# Mutating a nanobody against Shewanella glutaredoxin

Our target was glutaredoxin from Shewanella: MTRVEIYGRPGCAYCSMVRRLFDSKQVAYRYYDVYAEPNRMQELRCRTKARNFPQVFIDEISMGGLEEILTLNKQQRLPI

Our starting nanobody, numbered sequentially along the chain, was: QVQLQESGGGLVQAGGSLRLSCAASGTDIEILLGGWYRQAPGKERELVASINPLDITNYADSVKGRFTISRDNAKNTVYLQMNSLKPEDTAVYYCAVYLQILTGGRRWEKYWGQGTQVTVSS

Folding the sequences together gives this model.
């Protein structure tokens, strides 16, 4: 089973957009609000150097943020 | 039908370098995700390096600055360049790849290599 993790923050429109994409594909994911759970921000800093939100991981592998996910989806190269 | 061939492991002195290769063979395939994992005796397997289809790479803290993951799409091969090796890097290294099968409507599959021993002596 492929595991999808999304790190986001409050008031993040891009985070909502990426969630809707996965919802539309009926793909389960875990969503972490790094402000509501500060330990998730610490985790994220160890997992990627990127500072923008959202940040998406598939089976531990960094996929990037919204722009990268939309690009991969358009190219039909998103393994979900 | 798809085969993964890992190569490049072995015994090396501390401070040395090795380059691991993971080649996928098959027709009409594309590597979507690549990763190198390692497992030392008595420890859990850990992801040490990964690369996605847009060439975004990430590394475990323990190898940052020393290891580099890359790929050659023409050869369907993922590489791990390991520099400044330490005895702590001793482990069996496994490649994992997510392949898209270009025939058959965007099907993808995950494959693991058999593992290759890397031993770093002091």

Every structure here, and the effect of every mutation, was inferred by computational prediction rather than measured.

## The binder's loops around target I61 and R77

We began with L32R+G34I, both in the binder's CDR1. L32 rested on the target's R77 and P79, while G34 only grazed its I61. It seemed from the prediction that this pair was highly unfavorable to binding, so the starting sequence remained our working design. The variant could not be placed reliably on the target. An arginine beside target R77 might have been repelled, though G34I could also have been responsible.

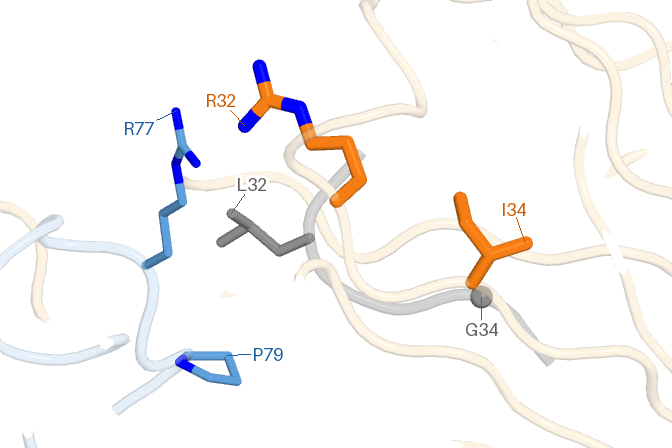
L32R+G34I beside target R77 and P79, with old side chains gray, new ones orange and target residues blue. Dashes in these pictures mark polar contacts in a single prediction; only those that persist from model to model count as bonds in the text.

Round two tried G34I+N58T. In CDR2, N58 had hydrogen-bonded to target S62 and the backbone of target R47. The predicted outcome was a loss of binding, and we dropped the pair. T58 met target I61 and bonded to the S62 backbone, but I34 found no lasting partner. Binder E30 also lost its salt bridge to target R77, suggesting that CDR1 had shifted.

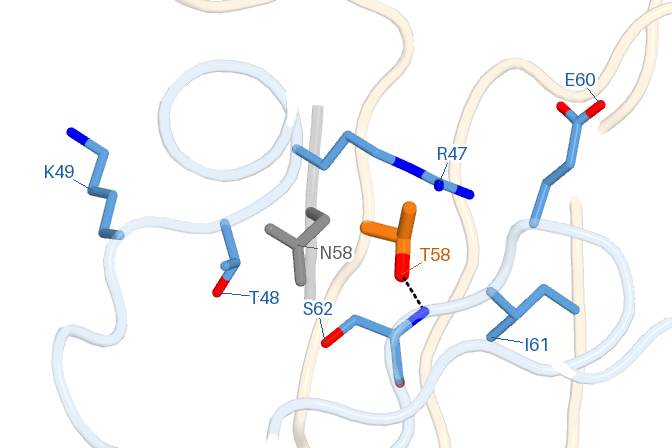
N58T among target R47, T48, K49, E60, I61 and S62.

Next came L54R+N58K+K110R. Besides changing N58 again, this replaced L54, which lay against the target's helical E68, T71 and L72, and K110, which brushed target D59. On this prediction, the trio would make binding far weaker, and it was discarded. No dependable docking emerged. Perhaps the added positive charges suited CDR2 poorly, particularly where leucine had covered a nonpolar surface.

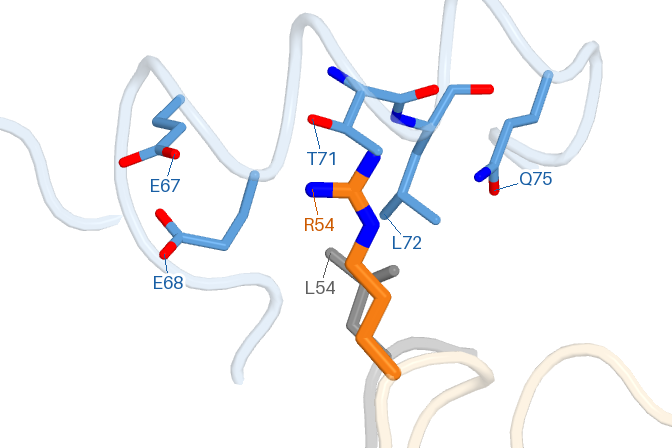
L54R, overlaid on the earlier pose, near target E68, T71 and L72.

Round four brought N58G+Q100L+W108I. In CDR3, Q100 had bonded to the backbone of target Q76, and W108 had covered target T2, P79 and I80. The variant's predicted affinity came out about even with the working design, which we retained. G58 and L100 made no steady contacts, and I108 kept only P79. New bonds from binder R106 to the target backbone at Q75 and Q76 may have compensated.

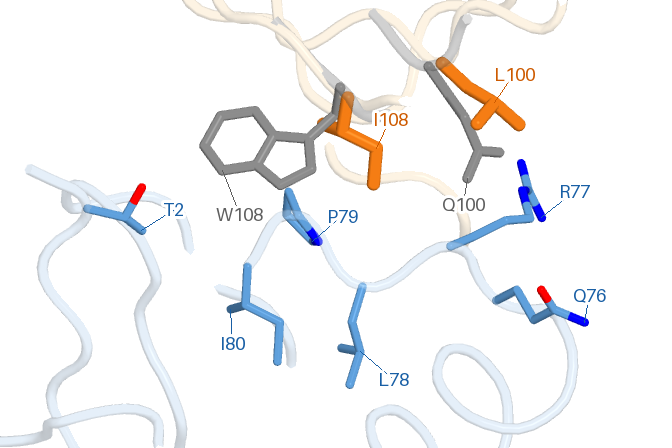
W108I and Q100L near target T2, Q76, P79 and I80.

In round five, G34Y+Q100V+K110S changed the residue bonded to target Q76 and the two that skimmed target I61 and D59. Modelled binding worsened sharply, so none was kept. The pose was too uncertain to explain why, although a tyrosine needs much more room than a glycine.

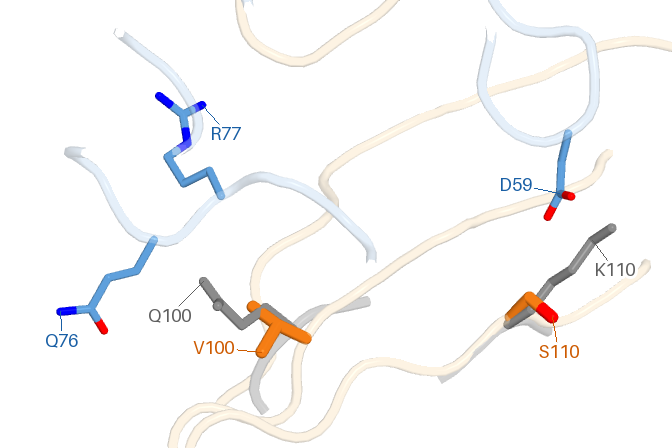
Q100V and K110S with target D59, Q76 and R77.

## The nonpolar patch at target M63 and P79

Round six was L32Y+N52L. L32 sat on target R77 and P79, while N52 touched target M63 and bonded to the S62 backbone. For this variant, the interface was predicted to bind far worse, and we set it aside. There was no trustworthy complex to inspect. Leucine's side chain cannot hydrogen-bond, but tyrosine's bulk might have mattered as much.

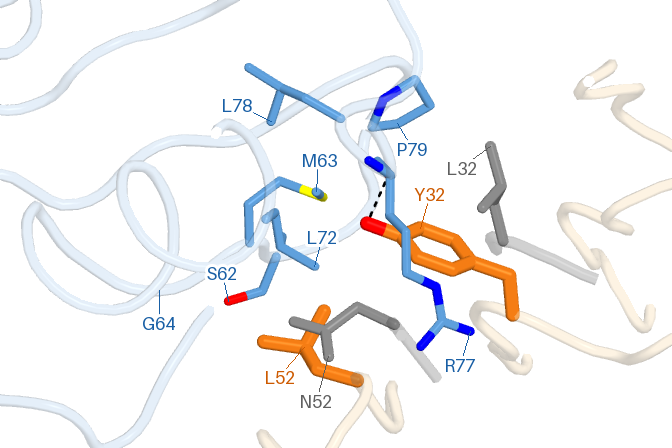
L32Y+N52L near target S62, M63, R77 and P79.

Then we had L32V alone, shortening the side chain that lay on target R77 and P79. In the working design, it seemed unfavorable to predicted binding, so leucine stayed. V32 scarcely reached R77, even as binder W108 picked up contacts with target R77 and L78. Valine was probably too short for this spot.

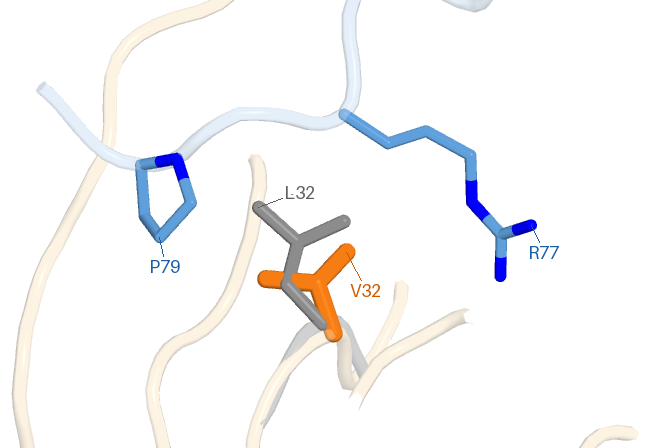
L32V beside target R77 and P79.

Round eight combined L32M+L33R+I56S. Next to L32, binder L33 nestled among target I61, M63 and P79, while I56 leaned on target E68. The computed outcome was a large loss of binding, and we kept none of the three. The variant had no convincing placement. Putting a charge into that nonpolar patch was a plausible cause, though not one tested alone.

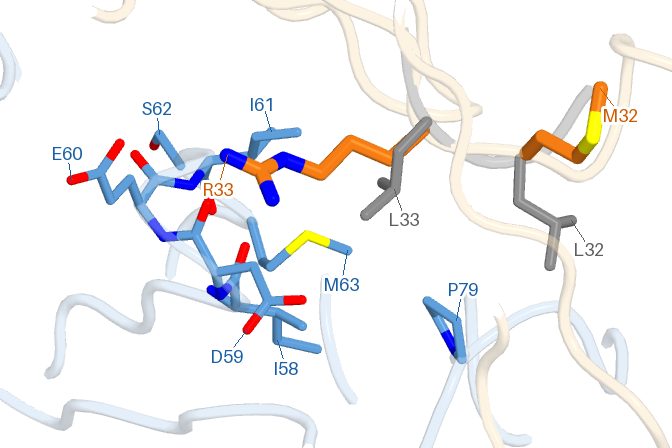
L33R and L32M, overlaid on the earlier pose, near target I61, M63 and P79.

What about L33I+I51K? L33 occupied that same patch, and I51 made only glancing contact with target I61. On this prediction, the pair would make binding weaker, leaving the working design unchanged. I33 kept leucine's partners, and K51 had no stable one. The contacts did not really explain the loss.

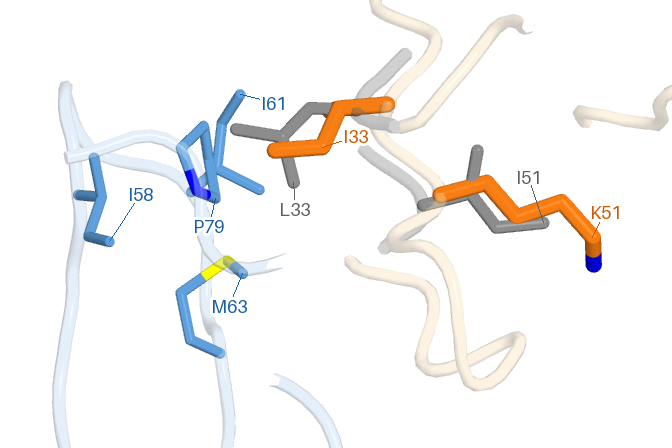
L33I+I51K with target I58, I61, M63 and P79.

## Around target D59, R47 and Q76

Round ten, Y98G, removed a CDR3 ring that lay against target D59 and hydrogen-bonded to it. The variant's predicted affinity came out ahead, and it became the working design. G98 itself had no steady contact, but binder Y37 now bonded to target E60, and binder P53 touched target M63 and bonded through its backbone to R77. Binder N58 lost its bond to target S62. Removing the ring may have let the nanobody settle more comfortably.

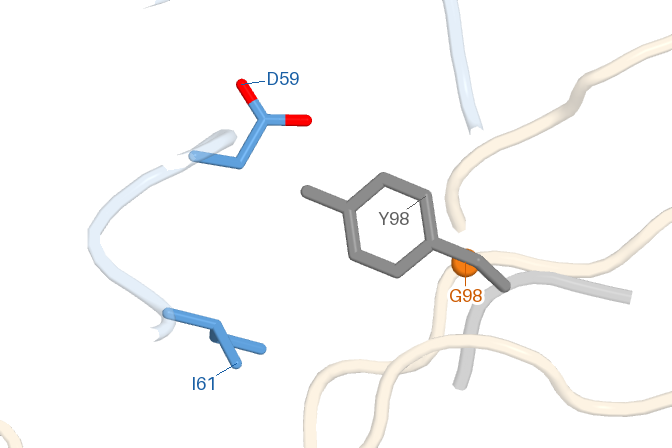
Y98G beside target D59 and I61.

On that background came L32I+N58F. L32 now rested on target R77, and N58 still bonded to the backbone of target R47. Predicted binding held, and we did not adopt the pair. I32 reached target R77 and P79, and F58 lay against R47, but binder P53 lost its new contacts. Gains and losses may have cancelled.

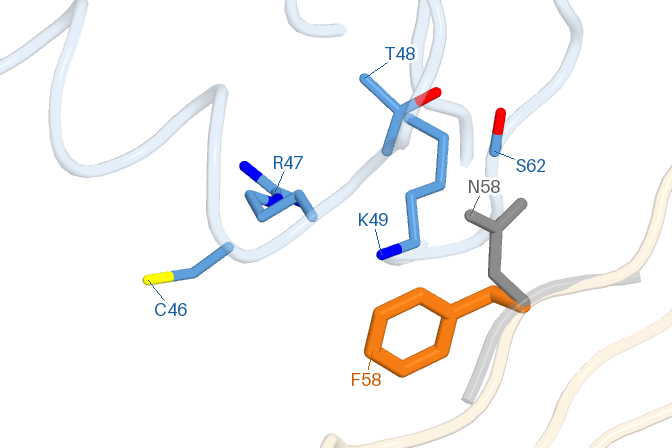
N58F near target C46, R47, T48, K49 and S62.

Round twelve was L33V+K110G. L33 filled the nonpolar patch, and K110 by now formed a salt bridge with target D59 and bonded to the M1 backbone. This variant's modelled interface bound far worse, so it was dropped. No reliable arrangement was found. Shortening both side chains probably sacrificed nonpolar contact and a charge pair together.

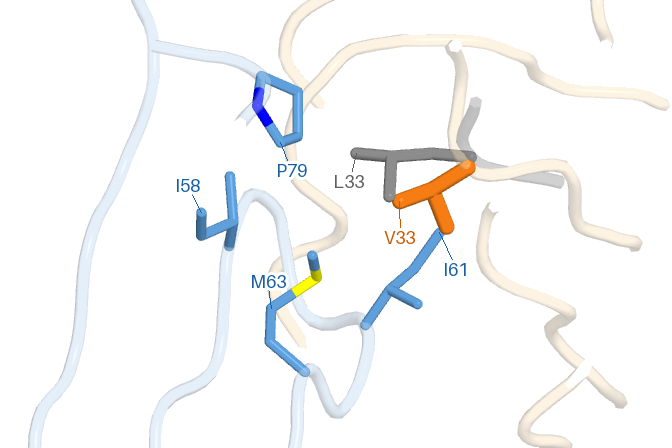
L33V, overlaid on the earlier pose, near target I61, M63 and P79.

Then N58Y+K110R replaced the asparagine bonded to target R47 and the lysine paired with target D59. The prediction suggested that the pair was favorable to binding, and both joined Y98G in the working design. Y58 lay against R47, while R110 kept the salt bridge and also pressed on D59. Broader, flatter side chains may have offered more contact, though neither could be credited alone. Notice that K110R had also been in round three's losing trio.

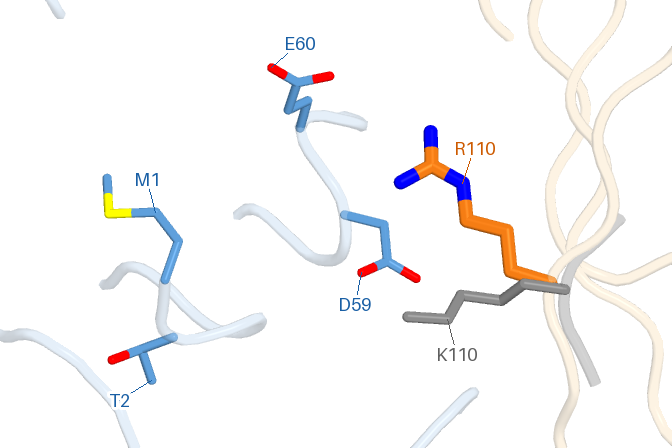
K110R with target M1, T2, D59 and E60.

Round fourteen, R106K, changed a CDR3 arginine that touched target Q76 and hydrogen-bonded to it. The predicted outcome was no real change in binding, and arginine stayed. K106 hardly met Q76, so that contact probably contributed little.

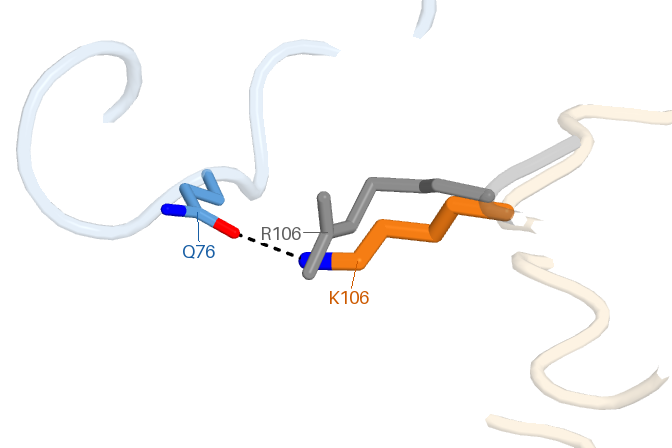
R106K beside target Q76.

## The target's I61–M63 strand and its surroundings

Round fifteen tried L32M+G34N+I51L. L32 leaned on target R77, while G34 and I51 sat at the fringe of target I61. On this prediction, the set would make binding much weaker, and we left it behind. Without a credible pose, the cause was unclear, although every variant that replaced G34 had now lost ground.

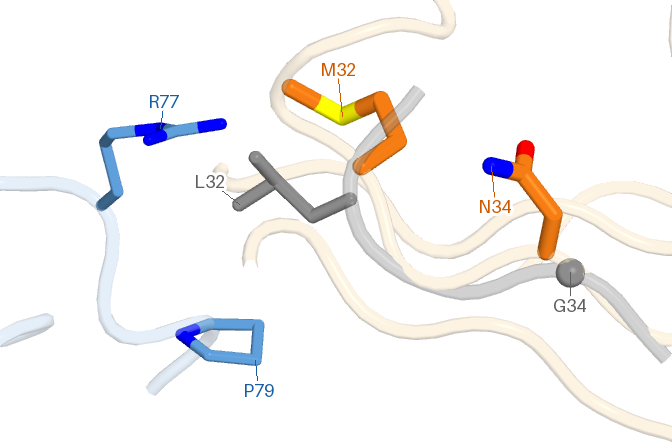
L32M and G34N near target R77 and P79.

Next was N52Y+Y58P+R110G. N52 engaged target S62 and M63, Y58 covered target R47, and R110 paired with target D59. Computed affinity came out far behind the working design, which stood. The placement was again uncertain. Losing the salt bridge, crowding the target strand or straining the binder's backbone with proline could each have contributed.

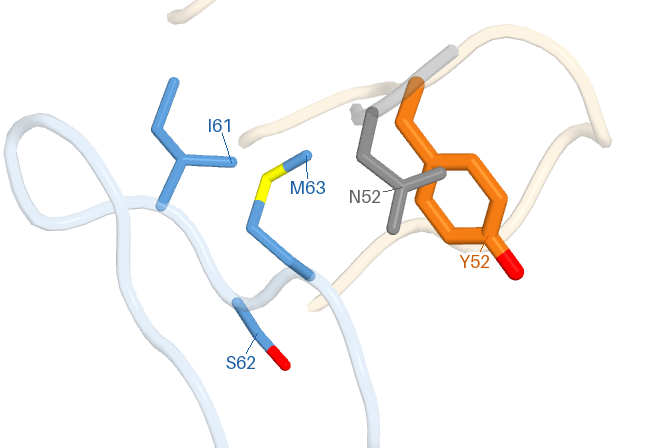
N52Y, overlaid on the earlier pose, beside target I61, S62 and M63.

Round seventeen brought P53L+L54I+R110W. P53 touched target M63 and L72, L54 touched target E68 and L72, and R110 held its salt bridge. Predicted binding worsened greatly, and we discarded the set. L53 met target L72 and R77, while I54 kept only E68. W110 contacted target I61 and hydrogen-bonded to D59, but could not pair with its charge, and binder Y37 lost its bond to target E60. A weaker hold on those acidic residues was one likely cost.

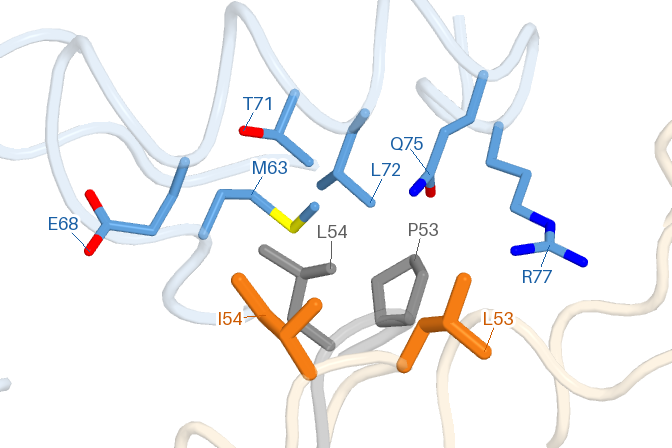
L54I and P53L among target M63, E68, L72 and R77.

With L32W, a large ring replaced the leucine on target R77. For this variant, the interface was expected to bind worse, so we kept leucine. W32 covered target R77 and P79, but binder E30 lost its salt bridge to R77, and binder Q100 its bond to target Q76. The ring apparently gained contact at its neighbors' expense.

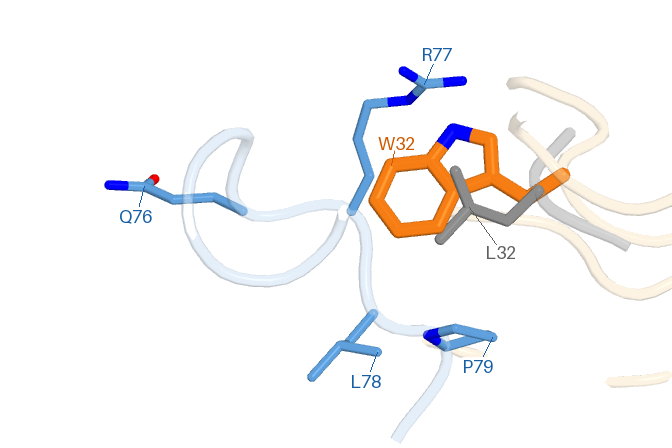
L32W with target Q76, R77, L78 and P79.

Round nineteen was L33Y+P53V+W108Y. On the target, L33 contacted I61, M63 and P79, P53 contacted M63 and L72, and W108 contacted R3 and P79. Placed in the working design, the trio seemed favorable to predicted binding, and we kept it. Y33 preserved leucine's contacts, Y108 added target I80, and both hydrogen-bonded to target D59. V53 moved onto target R77, while binder N52 lost its bond to target S62. Tyrosine may have suited a nonpolar patch bordered by an acid, though no mutation was isolated.

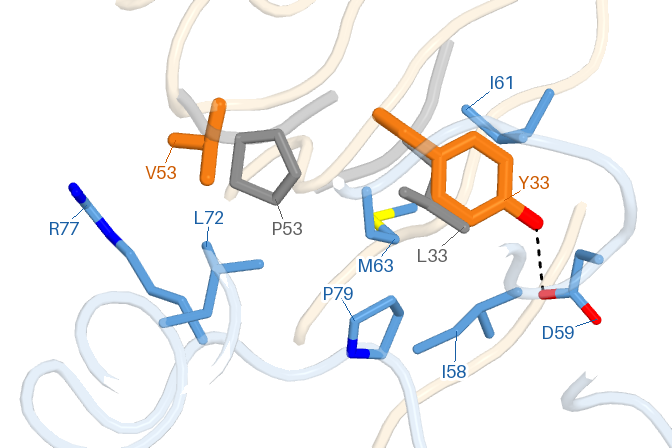
L33Y and P53V near target D59, I61, M63, R77 and P79.

## The whole interface

The best design carried L33Y+P53V+N58Y+Y98G+W108Y+K110R, and was predicted to bind far better than the start, with a confidently modelled interface.

Its sequence was: QVQLQESGGGLVQAGGSLRLSCAASGTDIEILYGGWYRQAPGKERELVASINVLDITYYADSVKGRFTISRDNAKNTVYLQMNSLKPEDTAVYYCAVGLQILTGGRRYERYWGQGTQVTVSS

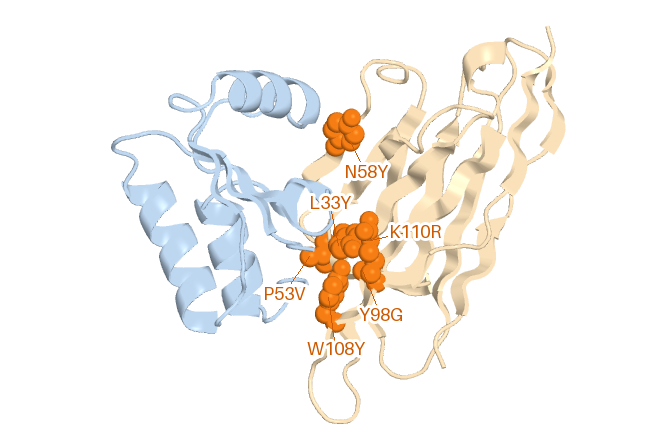
The final complex, with the target pale blue, the binder pale orange and the mutated side chains as orange spheres.

So what did this target want? The predictions favored nonpolar cover over its I61, M63 and P79, with polar partners for nearby D59 and E60. Binder Y33 and Y108 served both purposes, supported by Y37 and a positive residue at 110, although R110 ended up touching D59 and bonding to its backbone instead of forming a salt bridge. At binder position 98, glycine was preferred to tyrosine.

Around that center, the favored binder placed E30, L32 and V53 against target R77, L54 on the target helix, and Y58 against target R47. Position 32 appeared to need a medium-sized aliphatic side chain, since valine and tryptophan each lowered predicted binding.

The predictions disfavored variants that enlarged binder G34, replaced N52, put arginine at 32, 33 or 54, or removed the charge at 110. Those mutations always came with others, so they were grounds for caution without proving the cost of any one.